The starting design was an antibody Fv set against a mostly helical patch of a bacterial GNAT family acetyltransferase.

Target: MIDKEKFNVLNYVKKEEYCGSMDGMRYMLKKKEKEEGARLEVIIWPEPLCYAKTEEAKKQRREFDFTSEGVFQAAEWLNQQYLDQKPLWELSKTTVTI

Starting design: VH: EVQLVQSGAEVKKPGSSVKVSCKASGGSFSNSIISWVRQAPGQGLEWMGGIFVLYDMTNYAQKFQGRVTITADESTSTAYMELSSLRSEDTAVYYCARAPLTLFNNFDSWGQGTLVTVSS VL: NFMLTQPHSVSESPGKTVTISCTRSSGSITNNRVYWYQQRPGSAPTTVIYRNTERPSGVPDRFSGSIDSSSNSASLTISGLKTEDEADYYCQSLADGSPTIVFGGGTKLTVL

Backbone model:
């Protein structure tokens, strides 16, 4: 679980993608450029494959404001998805992939 | 709003198998978890297992491991539950239930139920 | 695994409040979300509480859920009871460290 009060990754995400995991749930935070300005995109997927090797259809995506408040909301959302989809994350740890 | 329509009632002999279908409409089938829950006459709800359709991953209750097979066909938006080696105590109403992928245990839609009677 | 224990039956008069308990036999009640379902006779169940305390659209605000970590239990509270609330009620939660769903034994609510 992310400590949302200490998850201060906005400056990191300005420069590059931030990757992490929660016991079977992998996640990435990235800057996403849009016509109306930058957004914070948060992506989750089950292990074992990295972002690049995971099929696009198997990734779940959510957008937030590209601000410190948006990063806080992303941490809350990540913790919520971990709990709300826990069986998926647990099953992914036992799945053998090629 | 997802609607679930199940196949009709069945009468089976001990030792045989039953396959119940569950057709989804009105939503995204791929973003669904389809679970199977049974209820014996006068008894409570018993979870048997489910399928994460998007990931083609199945999850079975230990009690049914080895006897139950859950599958999904995305082209027809239909999930299936097959229970083998039937016994009289398998007589029950079998429900399919749908949860959104993002909230595994929120069964927000239920099928009408399928009565399976196992008798000799 | 674990059990979710509910009272077999509860009864109360229209307009009153009833609370249905759901006690977890092992592991903390707080480790996994609790869900509540209503089942009227002859019908499939419907969700009345998800994520411990939240109501789906269309469920009246007189239905509420709560968690009590000290008694390792969840509760469904129905205030302003109506005769249409007469049904069986089931709690449900997930096993610790396993993708197993468990239902409580169910509670028959009679509104007299």
């Amino acid at each position: 679980m992310i400590d949302k009060e200490k998850f201060n990754v906005l400056n990191y995400v300005k420069k590059e993608e931030y990757c992490g995991s929660m016991d079977g749930m992998r996640y990435m935070l990235k800057k996403k450029e849009k016509e109306e300005g930058a957004r914070l995109e948060v992506i989750i997927w089950p292990e074992p494959l990295c972002y690049a090797k995971t099929e696009e259809a198997k990734k779940q995506r959510r957008e937030f404001d590209f601000t410190s408040e948006g990063v806080f909301q992303a941490a809350e959302w990540l913790n919520q998805q971990y709990l709300d989809q826990k069986p998926l994350w647990e099953l992914s740890k036992t799945t053998v992939t090629i | 709003e997802v609607q679930l329509v199940q196949s009709g009632a069945e009468v089976k002999k001990p030792g045989s198998s039953v396959k119940v279908s569950c057709k989804a409409s009105g939503g995204s089938f791929s973003n669904s978890i389809i679970s199977w829950v049974r209820q014996a006459p006068g008894q409570g709800l018993e979870w048997m297992g489910g399928i994460f359709v998007l990931y083609d991953m199945t999850n079975y209750a230990q009690k049914f491991q080895g006897r139950v097979t859950i599958t999904a066909d995305e082209s027809t938006s239909t999930a299936y539950m097959e229970l083998s080696s039937l016994r009289s105590e398998d007589t029950a109403v079998y429900y399919c239930a749908r949860a959104p992928l993002t909230l595994f245990n929120n069964f927000d839609s239920w099928g009408q139920g399928t009565l399976v009677t196992v008798s000799s | 695994n674990f059990m979710l224990t509910q009272p077999h039956s509860v009864s109360e008069s229209p307009g009153k409040t009833v609370t249905i308990s759901c006690t977890r036999s092992s592991g903390s009640i707080t480790n996994n979300r609790v869900y509540w379902y209503q089942q009227r006779p002859g019908s499939a169940p419907t969700t009345v509480i998800y994520r411990n305390t939240e109501r789906p659209s269309g469920v009246p605000d007189r239905f509420s859920g709560s968690i009590d970590s000290s008694s390792n239990s969840a509760s469904l509270t129905i205030s302003g009871l109506k005769t249409e609330d007469e049904a069986d009620y089931y709690c449900q939660s997930l096993a610790d460290g396993s993708p197993t769903i468990v239902f409580g034994g169910g509670t028959k609510l009679t509104v007299l």

Every structure and effect described here is a model's prediction, untested by experiment. Numbering runs sequentially along each chain, not by an antibody scheme.

Heavy-chain Phe52, Tyr55 and Met57, with light-chain Leu94 and Pro99, gathered around a nonpolar surface formed by the target's Pro87, Leu88 and Leu91. Nearby, target Asp84 made salt bridges with light-chain Arg33 and Arg51, and a backbone hydrogen bond with heavy-chain Phe104. Each candidate was built on, and compared with, the best design so far, called the baseline.

## Candidate 1: Heavy-chain Tyr55 and Leu101

The first candidate changed heavy-chain Tyr55 to Gln and Leu101 to Ser. The tyrosine had lain against target Pro46, Lys58 and Leu88, hydrogen bonding to Gln60 and the Lys58 backbone, while the leucine touched Gln60.

Predicted stability stayed about the same, and neither mutation was kept. Glutamine retained only the Leu88 contact, and serine grazed target Gln85, suggesting that the lost contacts mattered little.

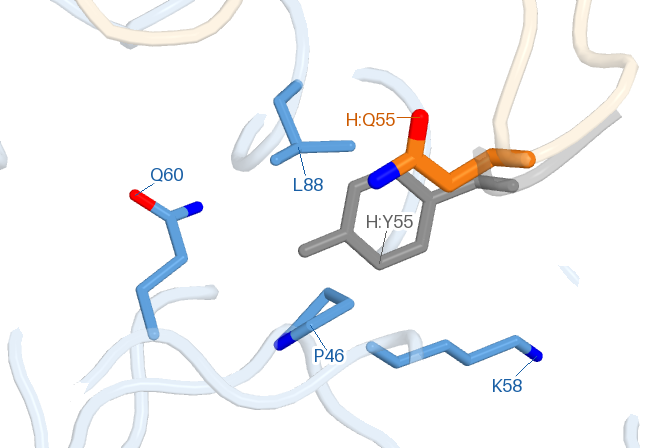
Heavy-chain Tyr55 to Gln, with the old side chain in gray, the new in orange, and target Pro46, Lys58, Gln60 and Leu88 in blue. Throughout, dashed lines are the polar contacts of just the one model drawn; the text counts only contacts that most of the models share.

## Candidate 2: Light-chain Ser98

In CDR-L3, light-chain Ser98 to Gly removed a side chain that brushed target Glu90. The complex was predicted to be about as stable as before, so the baseline stood. Glycine made no lasting contact, light-chain Pro99 reached Glu90, and heavy-chain Leu54 left target Ala57.

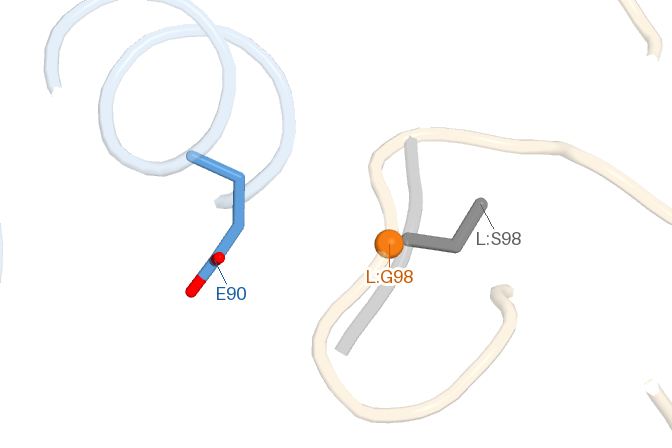
Light-chain Ser98 to Gly beside target Glu90.

## Candidate 3: Both CDR3 loops

Heavy-chain Asn105 to Gln was paired with light-chain Ile101 to Leu. Neither original residue touched the target consistently.

The pair was predicted to stabilize the complex and entered the baseline. The new residues also stayed off the target. Light-chain Pro99 gained target Glu90 and heavy-chain Leu54 lost target Ala57, but the same shifts had brought no benefit in candidate 2. The contacts therefore left the gain unexplained, and neither mutation could be credited alone.

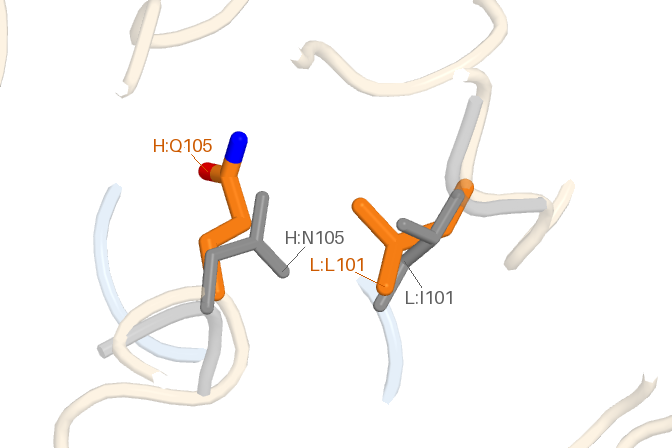
Heavy-chain Asn105 to Gln and light-chain Ile101 to Leu, with no target residue close enough to draw.

## Candidate 4: Heavy-chain Tyr55 alone

Heavy-chain Tyr55 to Gln returned by itself, replacing the ring that reached target Pro46, Lys58, Gln60 and Leu88. It was predicted to be neutral and was set aside. Again only the Leu88 contact survived. Surface hydrogen bonds may have been worth little here because water could replace them.

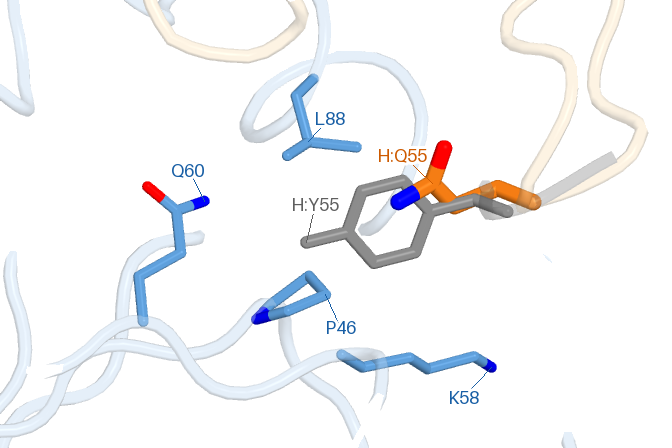
Heavy-chain Tyr55 to Gln among target Pro46, Lys58, Gln60 and Leu88.

## Candidate 5: Light-chain Ala95

Light-chain Ala95 to Pro altered a CDR-L3 position with no persistent target contact. The model predicted a more stable complex, and the mutation was carried forward.

Proline made no such contact either, and heavy-chain Tyr55 lost its packing against target Pro46 and its bond to the Lys58 backbone. Because proline restricts backbone motion, it may have steadied the loop carrying light-chain Leu94 and Pro99.

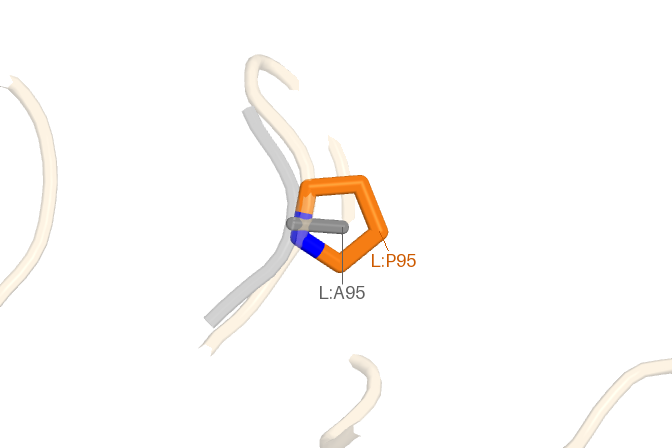
Light-chain Ala95 to Pro, with no target residue near enough to show.

## Candidate 6: Light-chain Arg33

Light-chain Arg33 to Lys kept the charge of a CDR-L1 residue that leaned on target Leu83 and formed a salt bridge with Asp84. Predicted stability hardly moved, and arginine stayed.

Lysine held neither contact. Light-chain Asn31 and Asn32 lost hydrogen bonds to target Lys86, while heavy-chain Tyr55 recovered its earlier contacts. This salt bridge appeared dispensable, perhaps because light-chain Arg51 also paired with Asp84.

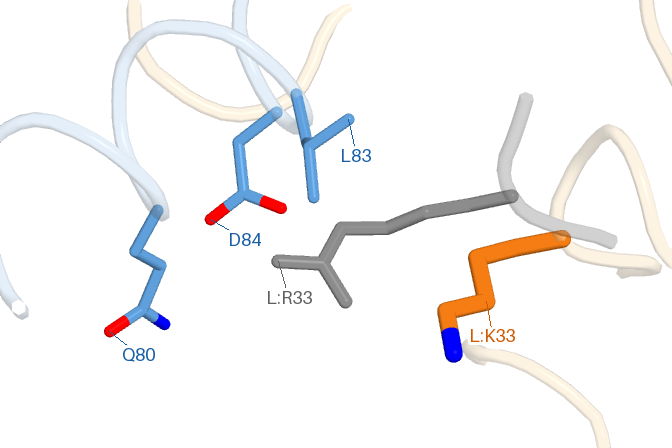
Light-chain Arg33 to Lys near target Gln80, Leu83 and Asp84.

## Candidate 7: Heavy-chain Phe104

Heavy-chain Phe104 to Trp enlarged a CDR-H3 residue that rested on target Pro87 and bonded, backbone to backbone, with Asp84. This was predicted to destabilize the complex and was dropped.

Tryptophan preserved both interactions, but light-chain Leu94 came off Pro87 and heavy-chain Thr102 off target Gln85. The larger ring may have crowded its neighbors.

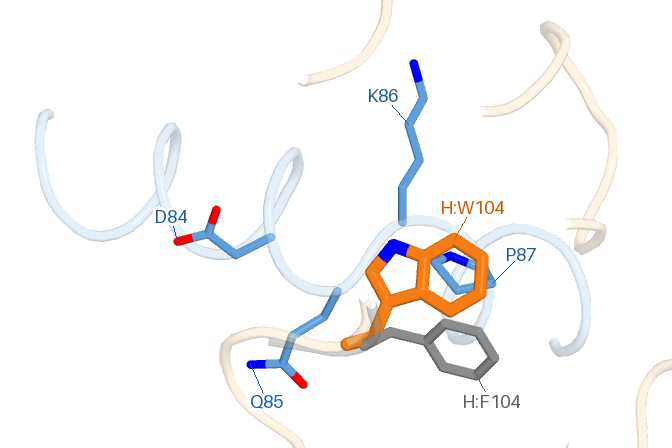
Heavy-chain Phe104 to Trp against target Asp84, Gln85, Lys86 and Pro87.

## Candidate 8: Heavy-chain Tyr55 and Leu103

This candidate combined heavy-chain Tyr55 to Leu and Leu103 to His. In the baseline, the tyrosine touched target Lys58 and Leu88 and bonded to Gln60, while the leucine lay against Asp84.

A less stable complex was predicted, so both were discarded. Leu55 kept only Lys58, and His103 still met Asp84. The earlier tolerance of glutamine at position 55 cast some suspicion on the histidine, but no candidate separated the two mutations.

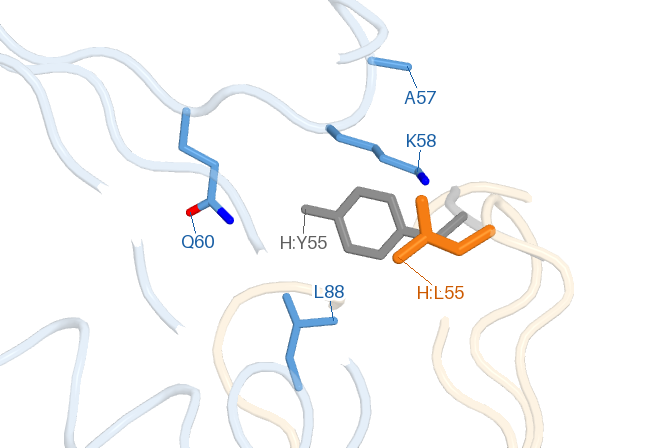
Heavy-chain Tyr55 to Leu with target Ala57, Lys58, Gln60 and Leu88.

## Candidate 9: Light-chain Leu94

Light-chain Leu94 to Phe put an aromatic ring where leucine met target Pro87. It was predicted to destabilize the complex severely, and leucine remained.

Phenylalanine still reached Pro87, but heavy-chain Thr102 and Leu103 parted from target Gln85 and Asp84, respectively. Extra bulk near the junction of the antibody chains may have displaced CDR-H3.

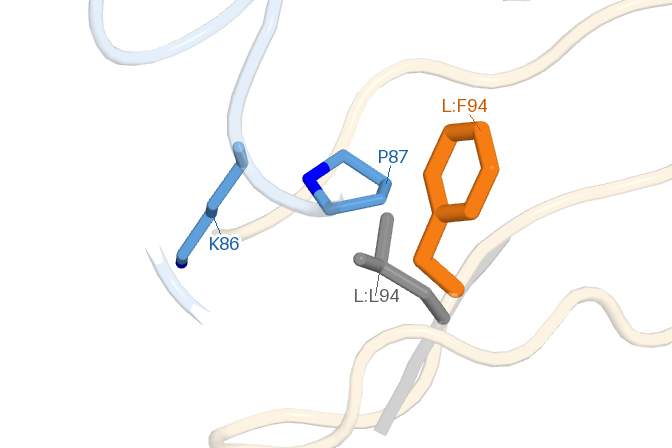
Light-chain Leu94 to Phe beside target Lys86 and Pro87.

## Candidate 10: Heavy-chain Phe107

Heavy-chain Phe107 to Leu changed a residue at the base of CDR-H3 that had no regular contact with the target. Predicted stability fell, and the baseline held.

Leucine was likewise out of contact, yet light-chain Asn32 lost its hydrogen bond to target Lys86. The phenylalanine may have supported the binding loops from beneath.

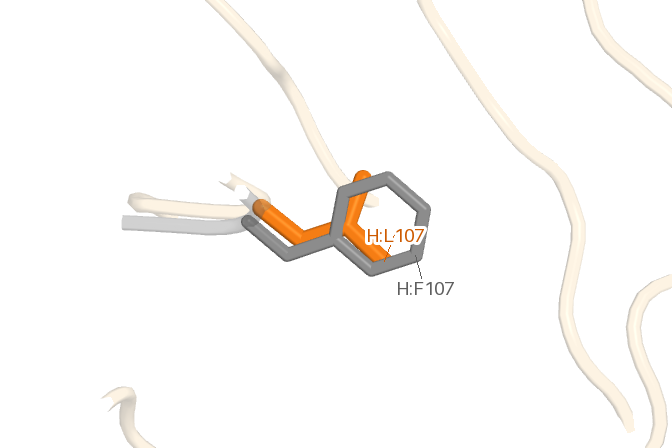
Heavy-chain Phe107 to Leu, with no target residue within drawing range.

## Candidate 11: Light-chain Asn32 and Arg33

Light-chain Asn32 to Gln came with Arg33 to Ile. The asparagine had packed against and hydrogen bonded to target Lys86, and the arginine had engaged Leu83 and Asp84.

Together they were predicted to destabilize the complex and were not retained. Both replacements only skimmed those partners, and light-chain Asn31 lost its backbone bond to Lys86. A looser hold on Lys86 may have contributed, though candidate 6 had lost the same hydrogen bonds without penalty.

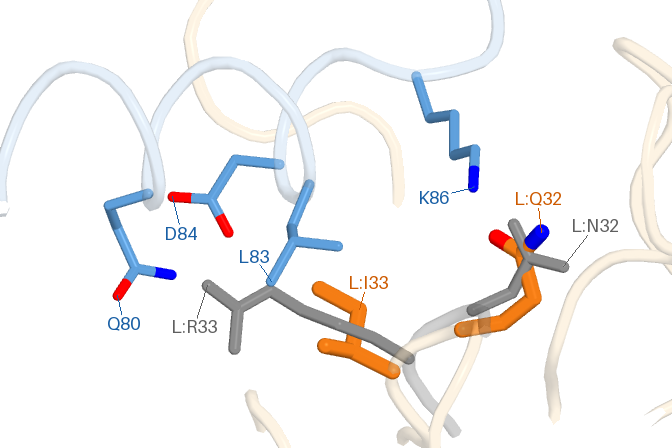
Light-chain Asn32 to Gln and Arg33 to Ile near target Gln80, Leu83, Asp84 and Lys86.

## Candidate 12: Heavy-chain Phe52

Heavy-chain Phe52 to Asp exchanged a CDR-H2 ring lying on target Leu88 and Leu91 for a short acid. The predicted destabilization was large, and phenylalanine was kept.

Aspartate made only glancing contact with Leu88. It probably both sacrificed hydrophobic packing and placed a charge beside leucines that could offer it no polar partner.

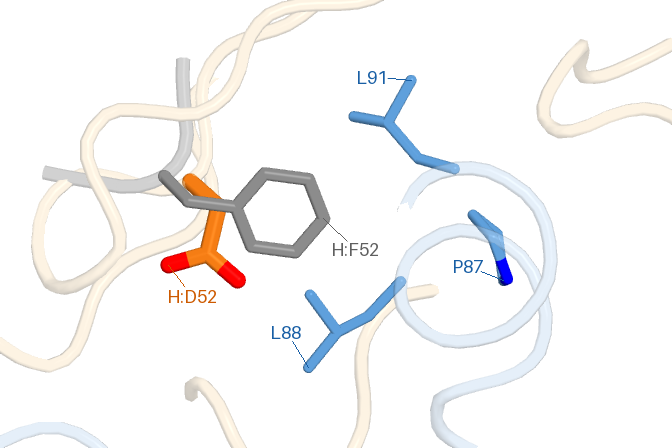
Heavy-chain Phe52 to Asp facing target Pro87, Leu88 and Leu91.

## Candidate 13: Heavy-chain Phe104 again

Heavy-chain Phe104 to Ala removed the ring from the residue that touched target Pro87 and bonded to the Asp84 backbone. The mutation was predicted to stabilize the complex greatly, and it joined the baseline.

Alanine kept both interactions, so neither required the ring. Heavy-chain Tyr55 regained target Pro46 and the Lys58 backbone, and heavy-chain Met57 reached target Ser92, although heavy-chain Thr102 loosened from target Gln85. Taken with the tryptophan result, this suggested a tight site where a small residue let the antibody settle better.

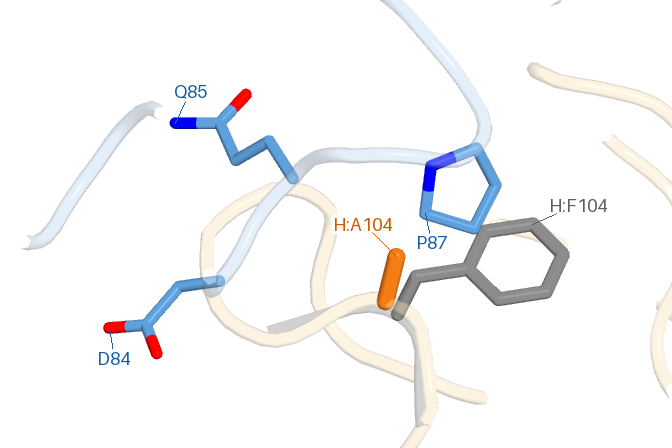
Heavy-chain Phe104 to Ala against target Asp84, Gln85 and Pro87.

## Candidate 14: Light-chain Arg33 again

Light-chain Arg33 to Phe took the charge from the side chain contacting target Leu83 and Asp84. The prediction showed no clear change in stability, leaving the baseline intact. Phenylalanine kept the Leu83 packing without the salt bridge, further evidence that this charge pair was optional.

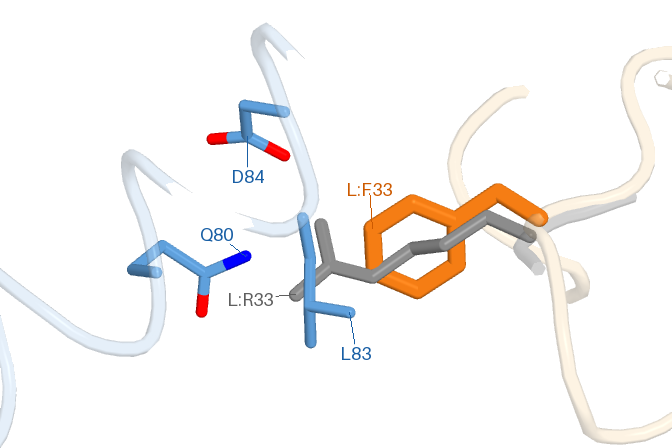
Light-chain Arg33 to Phe near target Gln80, Leu83 and Asp84.

## Candidate 15: Light-chain Asn31

Light-chain Asn31 to Thr changed a residue linked to target Lys86 by a backbone hydrogen bond. Modelled stability was much the same, and the mutation was not adopted. Threonine only brushed target Leu83 and Lys86, while heavy-chain Leu54 gained target Lys58. The bond seemed to contribute little by itself.

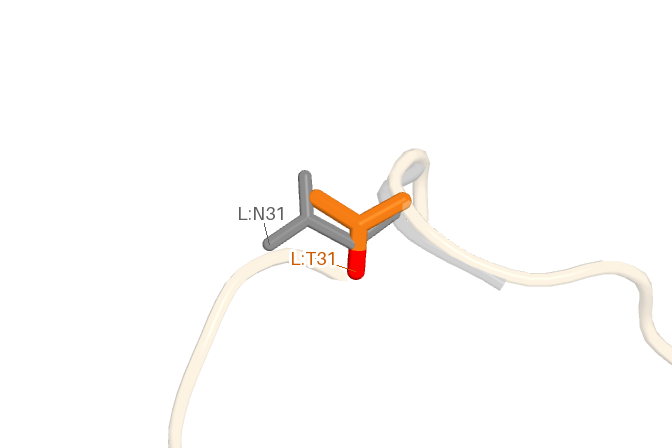
Light-chain Asn31 to Thr, with no target residue close enough to appear.

## Candidate 16: Heavy-chain Thr102

Heavy-chain Thr102 to Gly removed a side chain in light contact with target Gln60, Gln81, Asp84 and Gln85. It was predicted neither to stabilize nor to destabilize the complex appreciably, so threonine stayed. Glycine still skirted all but Gln60, which heavy-chain Leu101 picked up. The threonine side chain was probably peripheral.

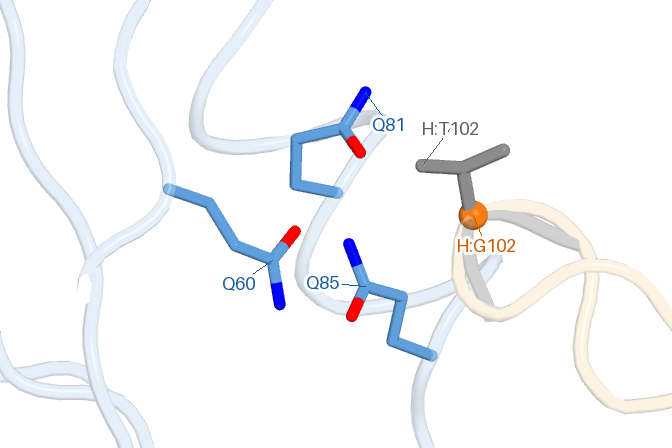
Heavy-chain Thr102 to Gly near target Gln60, Gln81 and Gln85.

## The resulting design

Candidate 13 was the best overall, with a confidently modelled interface and a complex predicted to be far more stable than at the start. It carried heavy-chain Phe104 to Ala and Asn105 to Gln, plus light-chain Ala95 to Pro and Ile101 to Leu.

Final design: VH: EVQLVQSGAEVKKPGSSVKVSCKASGGSFSNSIISWVRQAPGQGLEWMGGIFVLYDMTNYAQKFQGRVTITADESTSTAYMELSSLRSEDTAVYYCARAPLTLAQNFDSWGQGTLVTVSS VL: NFMLTQPHSVSESPGKTVTISCTRSSGSITNNRVYWYQQRPGSAPTTVIYRNTERPSGVPDRFSGSIDSSSNSASLTISGLKTEDEADYYCQSLPDGSPTLVFGGGTKLTVL

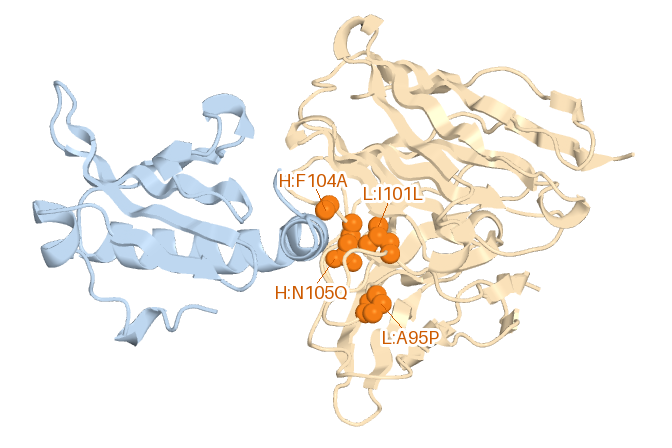
The whole final complex, with the target in pale blue, the antibody in pale orange and the mutated side chains as orange spheres.

The predictions favored closely fitted, nonpolar coverage of target Pro87, Leu88 and Leu91. That meant phenylalanine at heavy-chain 52 and leucine at light-chain 94, accompanied by heavy-chain Met57 and light-chain Pro99, which were never varied. Heavy-chain 104 did best as a small alanine that kept the backbone bond to target Asp84, whose charge was also met by the unvaried light-chain Arg51. Behind the interface, the model preferred light-chain Pro95, heavy-chain Phe107, and heavy-chain Gln105 together with light-chain Leu101.

Heavy-chain 55 and 102 and light-chain 31, 33 and 98 each tolerated at least one substitution, although the double mutations at heavy-chain 55 and 103 and at light-chain 32 and 33 were disfavored. Above all, the predictions argued against an acid facing the target's leucines, and against bulky rings at light-chain 94 or heavy-chain 104, where the two chains closed around target Pro87.